The target is the Rho-binding antiterminator from Shewanella.

Target sequence: MQSYTPINCDHHDYIELACVRGYPLIIILTDGSEVRGRALTTETRADHSEWLVVKTAVHQRSIRLDSIAKISTDIEGASFSSINLK

Starting binder sequence: GVEIEVDATKLKEGEHRLTIEVREKKEGFIEYDSFNINVGKGKEKTEIEFPEEEPEVLEFSGINLLKLEAEDYEIIRIFVDGKLVYEEKNN

Here is the predicted structure of the unmutated complex.
Amino acid sequence: MQSYTPINCDHHDYIELACVRGYPLIIILTDGSEVRGRALTTETRADHSEWLVVKTAVHQRSIRLDSIAKISTDIEGASFSSINLK
Amino acid sequence: GVEIEVDATKLKEGEHRLTIEVREKKEGFIEYDSFNINVGKGKEKTEIEFPEEEPEVLEFSGINLLKLEAEDYEIIRIFVDGKLVYEEKNN
Repeated sequence: MQSYTPINCDHHDYIELACVRGYPLIIILTDGSEVRGRALTTETRADHSEWLVVKTAVHQRSIRLDSIAKISTDIEGASFSSINLK
Repeated sequence: GVEIEVDATKLKEGEHRLTIEVREKKEGFIEYDSFNINVGKGKEKTEIEFPEEEPEVLEFSGINLLKLEAEDYEIIRIFVDGKLVYEEKNN
């Protein structure tokens, strides 16, 4: 298990906004894989790692923030269209 | 939720890539997730447990019951190695 590296504060703020607004997200992970789901919430765990919880086709999935390379949304009127975290 | 059976006896043994797509009725957003699966020889019906965190290799054999939390959906599609193996339309 890799040590957690905190992400940029501005990026964290956008992720929290996506959760508040329930944005549908297209998420590209650092390994190149893709997840598409609606943002639900963020969580901080006992080891201080931060996670994004999304609702996907299957169920809820938790994604550690430092494993995210890019987040985008194509909802009209969203506060952002894409964010490159890596 | 939706319950779907995937017949792994029609797949070659070994590793495959499973993809699940769900198109929502409202807004048309396509939910999407993928998993590495390993197909074994068994023919028993099994229920698949999807992980909430980092994907792990899922063990498939025989008839596999997938329980999805899909609601208010228009189409569900399941692909194995990019080939469509299941499609359901919800009118």

Every structure and every effect on binding described here is computed, and none has been measured.

## Position 52

Where does swapping the binder's Glu52 to Leu leave us relative to the starting design? Behind it, by prediction, so the start remains the incumbent, our best design so far. Glu52 sits in a loop and forms a backbone hydrogen bond with the target's Ser62. With leucine, the binder cannot be placed reliably. Leucine has the same backbone groups, so that bond alone does not explain the loss.

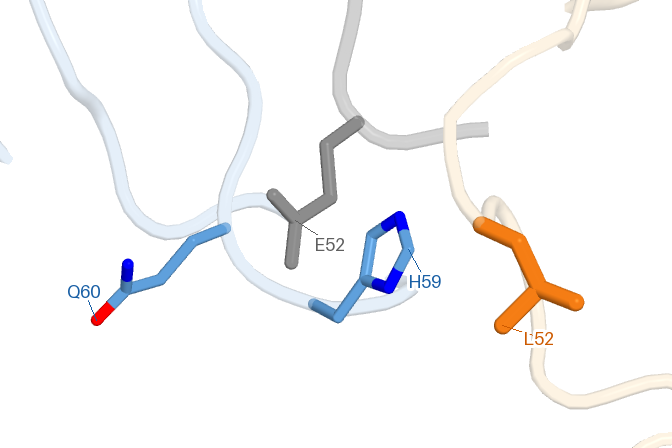
Glu52 to Leu, laid onto the earlier design's pose near target His59 and Gln60, with the old side chain gray, the new one orange and target residues blue. Here and below, any dashes link polar atoms that lie close in one sampled model; a bond that most other predictions lack is treated as absent in the text.

## Positions 31, 32 and 54

What is the likely effect of Glu31 to Ser, Tyr32 to Val and Glu54 to Phe? A predicted gain in binding, and this design becomes the incumbent.

In the binder's third strand, position 31 trades a salt bridge with target Lys55 for a hydrogen bond to the backbone of target Ala57. Val32 preserves the tyrosine's backbone pairing with target Arg36. In the loop, Glu54 had no lasting contact, whereas Phe54 lies against target Arg61. Binder Arg17 also gains a salt bridge with target Asp31. Any of these could help, and no one swap can claim the credit.

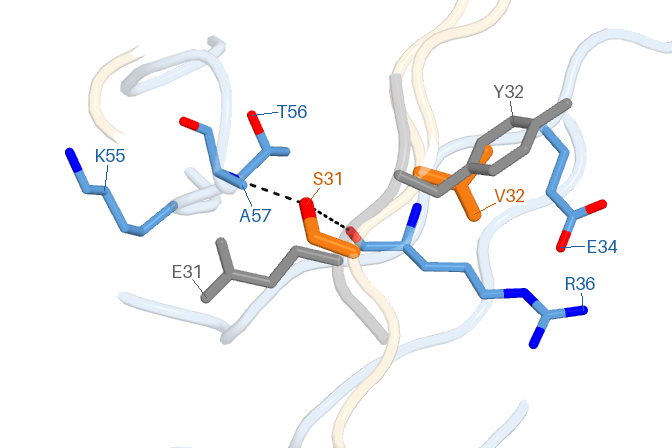
Tyr32 to Val and Glu31 to Ser, with target Glu34, Arg36, Lys55, Thr56 and Ala57.

## Positions 33 and 52

Might Asp33 to Leu with Glu52 to Asn bind more poorly? Yes, poorer binding is expected. Asp33, in the third strand, hydrogen-bonds to target Thr56 and forms a salt bridge with target Arg61. Leucine can do neither, and rests against the target's Val35 and Val58. Asn52 keeps the backbone bond to target Ser62. Losing the aspartate's polar links is a plausible cause, though the second swap may contribute.

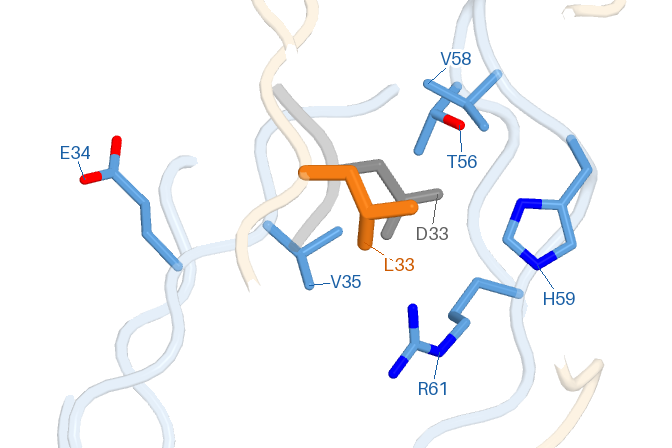
Asp33 to Leu, with target Val35, Thr56, Val58 and Arg61.

## Position 86

Where does Tyr86 to Lys stand against the incumbent? About level in predicted binding, so the incumbent stays. Neither side chain on this eighth strand makes steady contact with the target, which probably explains why so different a chemistry matters so little.

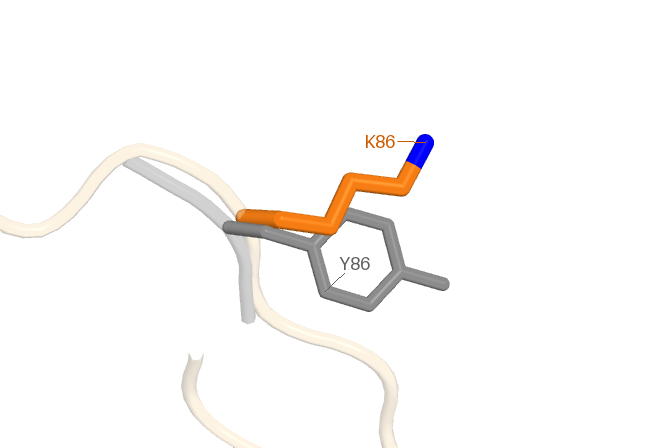
Tyr86 to Lys, with no target residue close enough to be drawn.

## Positions 29, 52 and 70

What should we expect from Phe29 to Ile, Glu52 to Gln and Ala70 to Tyr? A large predicted loss. Phe29, in the third strand, spreads its ring over the target's Pro24, Gly37 and Arg38. The loop residues Glu52 and Ala70 bond through their backbones to target Ser62 and Ala57, respectively. The variant has no dependable modelled arrangement, so we cannot tell which contact gives way.

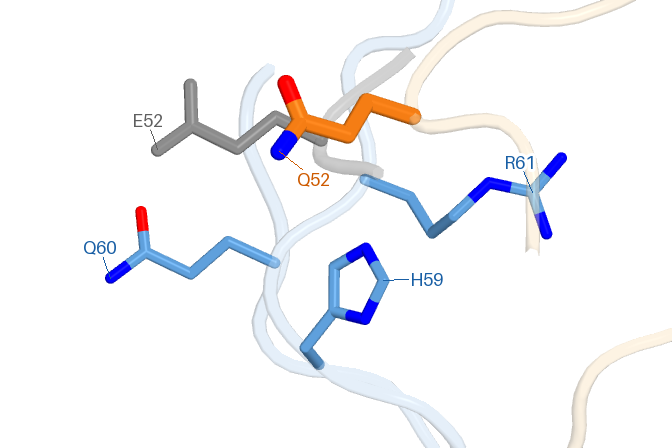
Glu52 to Gln, with target His59, Gln60 and Arg61.

## Positions 51, 68 and 69

Could Pro51 to Gln, Leu68 to Tyr and Glu69 to Phe weaken binding? Yes, the prediction is far poorer. All three original residues meet one target loop. Pro51's backbone bonds to His59, Leu68 leans on Val58 from the sixth strand, and Glu69 pairs with the backbone of Ala57 and Val58 while forming a salt bridge to nearby Lys55. Bulky rings may crowd this patch and phenylalanine removes a useful charge, but the new complex is too uncertain to confirm either idea.

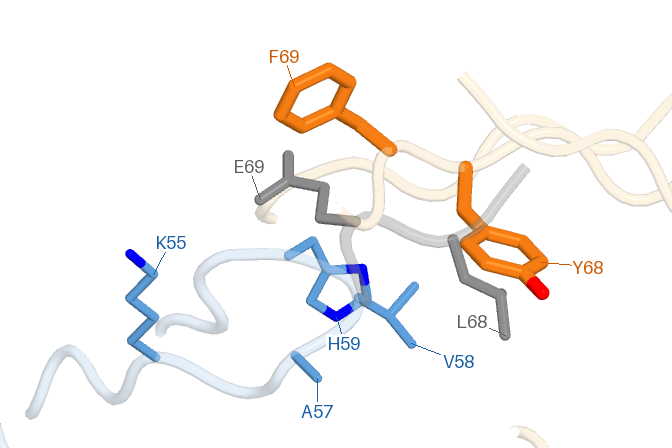
Glu69 to Phe and Leu68 to Tyr, with target Lys55, Ala57, Val58 and His59.

## Position 34

How does Ser34 to Thr compare with the incumbent? It comes out ahead in predicted binding and takes over. Threonine keeps the serine's hydrogen bond to the backbone of target Glu34 and its own backbone bond to target Arg61. It adds contact with target Ser33, while binder Asp33 settles against Arg61. The extra methyl group may improve the fit, and threonine's branched shape generally suits a strand like this one.

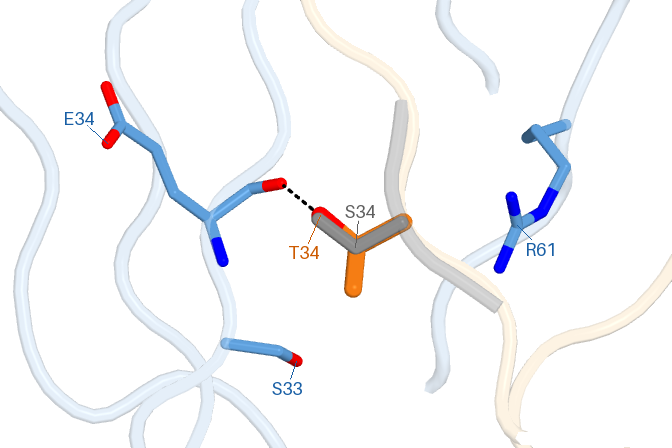
Ser34 to Thr, with target Ser33, Glu34 and Arg61.

## Positions 68 and 69

What is the likely effect of Leu68 to Ile with Glu69 to Asp? Likely a loss in binding. Ile68 leaves target Val58 and only grazes Ala57. Asp69 retains the salt bridge to target Lys55 but loses the glutamate's contacts with Val58 and His59, and binder Ala70 loses its backbone bond to Ala57. Keeping the charge is apparently not enough; length and shape seem to matter along this target loop.

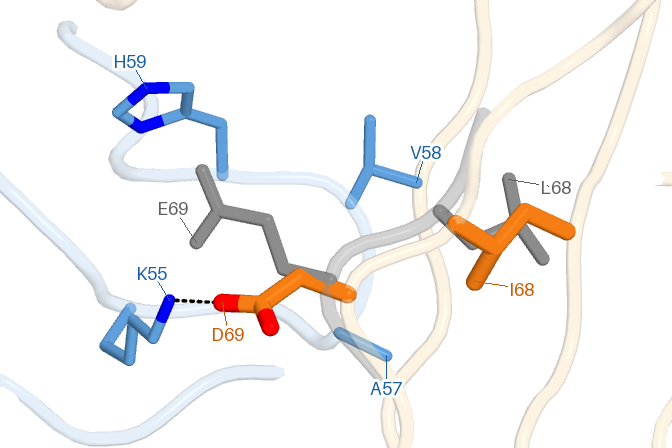
Glu69 to Asp and Leu68 to Ile, with target Lys55, Ala57, Val58 and His59.

## Positions 33 and 53

Might Asp33 to Gln with Glu53 to Tyr bind less well? Yes, much poorer binding is expected. Gln33 hydrogen-bonds to the target's Thr56, His59 and Arg61, but being neutral it gives up the salt bridge to Arg61. In the loop, Tyr53 lies against target Arg45, Trp51 and Ser62, where the glutamate had a salt bridge to Arg45. Binder Phe35 also loses touch with target Val58 and Arg61. The new contacts seem a poor substitute for acids facing arginines, although we cannot separate the swaps.

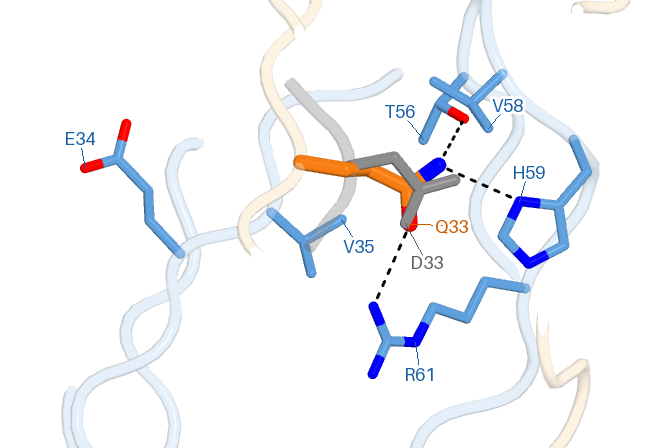
Asp33 to Gln, with target Thr56, Val58, His59 and Arg61.

## Position 54

Where does Phe54 to Asp stand? Level with the incumbent in the prediction, and it is not carried forward. The ring lies against the target's Leu29, Asp31 and Arg61. Aspartate exchanges those contacts for a salt bridge to Arg61 and keeps the backbone bond to target Ser62. An arginine offers both a greasy stem and a charged tip, and these ways of meeting it appear to balance.

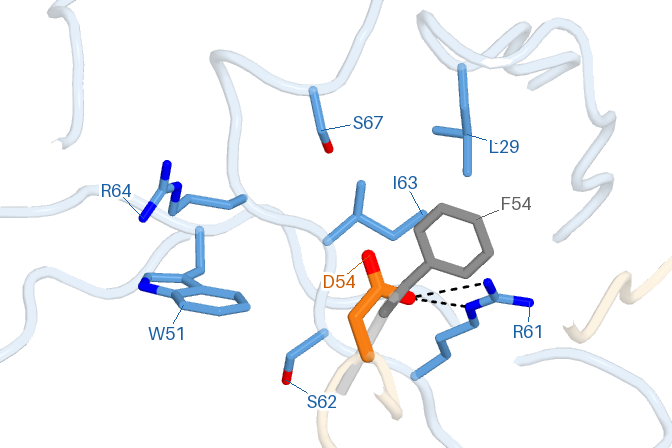
Phe54 to Asp, with target Leu29, Arg61, Ser62 and Ile63.

## Position 70

What does Ala70 to Tyr do by itself? It brings a large predicted loss. Tyrosine touches target Ala57 but forfeits the alanine's backbone bond to it. Neighbouring Glu69 loses its own backbone bond to Ala57 and its salt bridge to target Lys55. The large ring probably prevents the two loops from meeting closely. This swap could also account for the earlier loss when it came with Ile29 and Gln52.

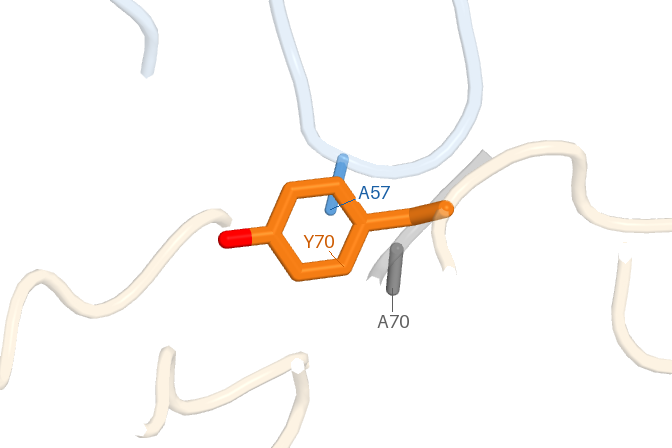
Ala70 to Tyr, with target Ala57.

## Positions 17, 20 and 27

Should we expect weaker binding from Arg17 to Lys, Ile20 to Met and Glu27 to Ile? Yes, it is predicted to be weaker. In the second strand, Lys17 keeps the salt bridge with target Asp31 but lacks the arginine's bond to that residue's backbone and its contact with target Ser33. Met20 touches target Val58, as isoleucine did. In the loop, Ile27 abandons the salt bridge to target Arg38. The losses at 17 and 27 are both reasonable suspects.

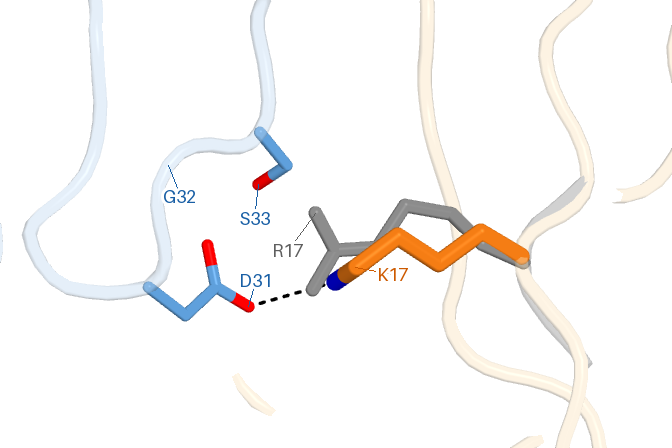
Arg17 to Lys, with target Asp31, Gly32 and Ser33.

## Positions 32 and 51

How does Val32 to Ser with Pro51 to Val compare? It falls far behind in predicted binding. Ser32 still pairs with target Arg36, but Val51 only brushes target His59, losing the proline's backbone bond. Binder Thr34 also lets go of the target's Ser33, Glu34 and Arg61. Serine favors strands less than valine does, and proline stiffens a loop, so either swap might unsettle the backbone.

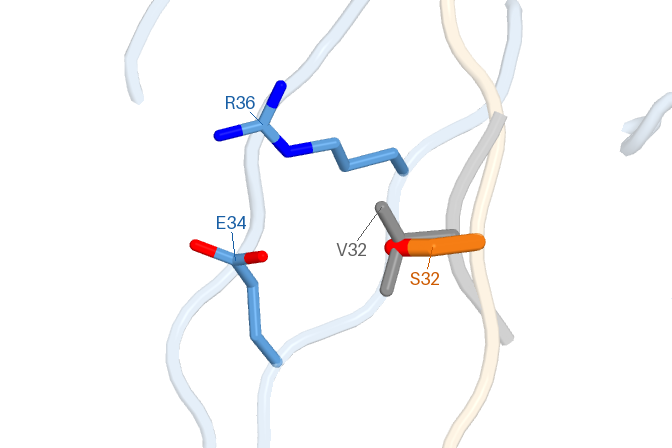
Val32 to Ser, with target Glu34 and Arg36.

## Positions 27 and 55

What is the likely effect of Glu27 to Asp with Pro55 to Asp? A large predicted gain, giving us a new incumbent. Asp27 keeps the salt bridge to target Arg38. Pro55 only skimmed target Met1, and Asp55 has no lasting partner, so direct contacts do not explain the gain.

Elsewhere, binder Pro51 shifts its backbone bond from target His59 to Arg61, binder Phe50 bonds to His59, and binder Ser31 reaches the backbone of target Arg36. Binder Thr34 gives up target Ser33 and Glu34. Removing the proline may let the loop sit better, but neither swap is tested alone.

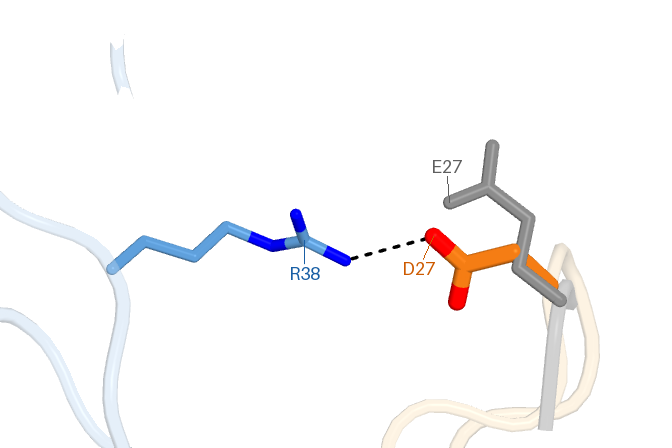
Glu27 to Asp, with target Arg38.

## Positions 29, 52 and 54

Might Phe29 to Tyr, Glu52 to Ser and Phe54 to Pro bind more poorly? Yes, far more poorly by prediction. Tyr29 adds a hydrogen bond to the backbone of target Gly37 but loses contact with Arg36. Ser52 keeps the bond to target Ser62 and drops the one to Arg61. Phe54 was nestled among the target's Leu29, Val35, Arg61 and Ile63, whereas proline scarcely reaches the surface. The backbone bonds from binder Phe50 and Pro51 vanish too, suggesting that the whole loop is disturbed.

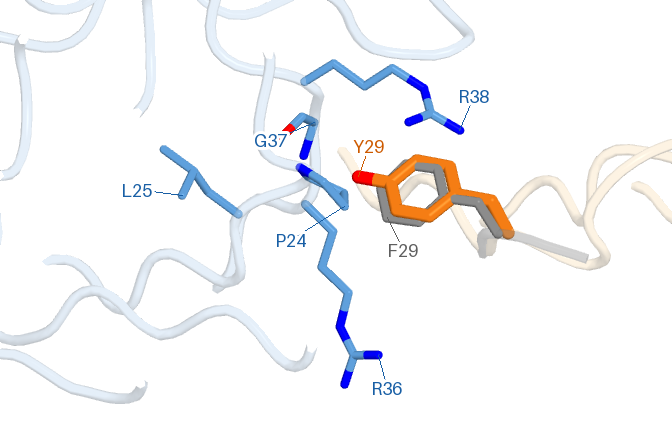
Phe29 to Tyr, with target Pro24, Arg36, Gly37 and Arg38.

## Positions 27, 52 and 69

Where do Asp27 to Leu, Glu52 to Leu and Glu69 to Gln put us? Far behind the incumbent in predicted binding. Leu27 cannot form the salt bridge to target Arg38. Leu52 moves from target Arg61 and Ser62 to His59. Gln69 holds none of the glutamate's contacts with the target's Lys55, Ala57, Val58 and His59. Removing three acids from a binder facing a basic surface probably costs it dearly, though each swap's share is unknown.

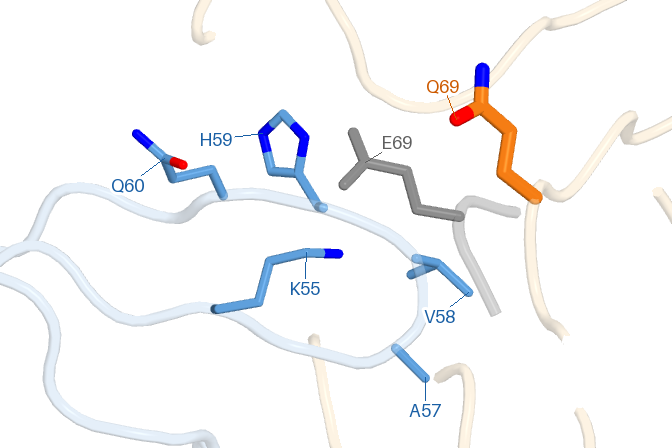
Glu69 to Gln, with target Lys55, Ala57, Val58 and His59.

## What the predictions favor

The best design carries Glu27 to Asp, Glu31 to Ser, Tyr32 to Val, Ser34 to Thr, Glu54 to Phe and Pro55 to Asp. It is predicted to bind far better than the start, with a confidently modelled interface.

Final binder sequence: GVEIEVDATKLKEGEHRLTIEVREKKDGFISVDTFNINVGKGKEKTEIEFPEEFDEVLEFSGINLLKLEAEDYEIIRIFVDGKLVYEEKNN

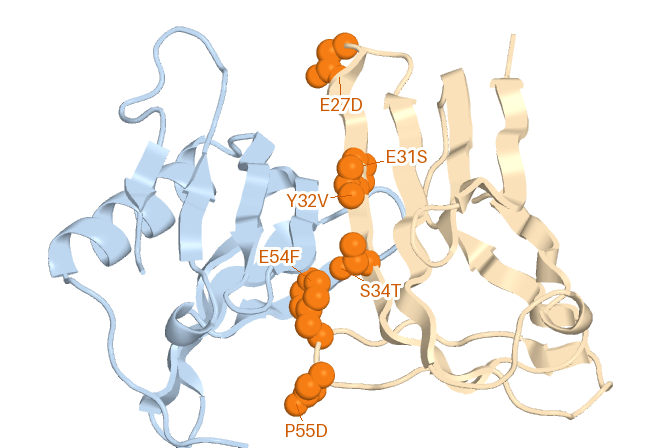
The whole final complex, with the target pale blue, the binder pale orange and the side chains that differ from the start as orange spheres.

The predictions favor acids opposite the target's basic residues: binder Glu24 and Asp27 at Arg38, Asp33 at Arg61, Glu53 at Arg45 and Glu69 at Lys55. They also favor keeping Glu52, although its contacts run through the backbone.

Backbone hydrogen bonds align the partners, and appear well served by Ser31, Val32 and Thr34 in the third strand, Pro51 in its loop and a small Ala70. Hydrophobic side chains complete the fit, with binder Phe29 over target Pro24 and Gly37, and binder Ile20, Phe35, Phe50 and Leu68 around target Val58. Position 54 accepted either phenylalanine or aspartate beside target Arg61 when the two were compared.

The clearest thing to avoid is a bulky ring at 70. Designs that neutralize the acids at 27, 33, 52, 53 or 69, shorten Glu69, replace Pro51 or put proline at 54 also lose predicted binding, though most of that evidence comes from swaps made together.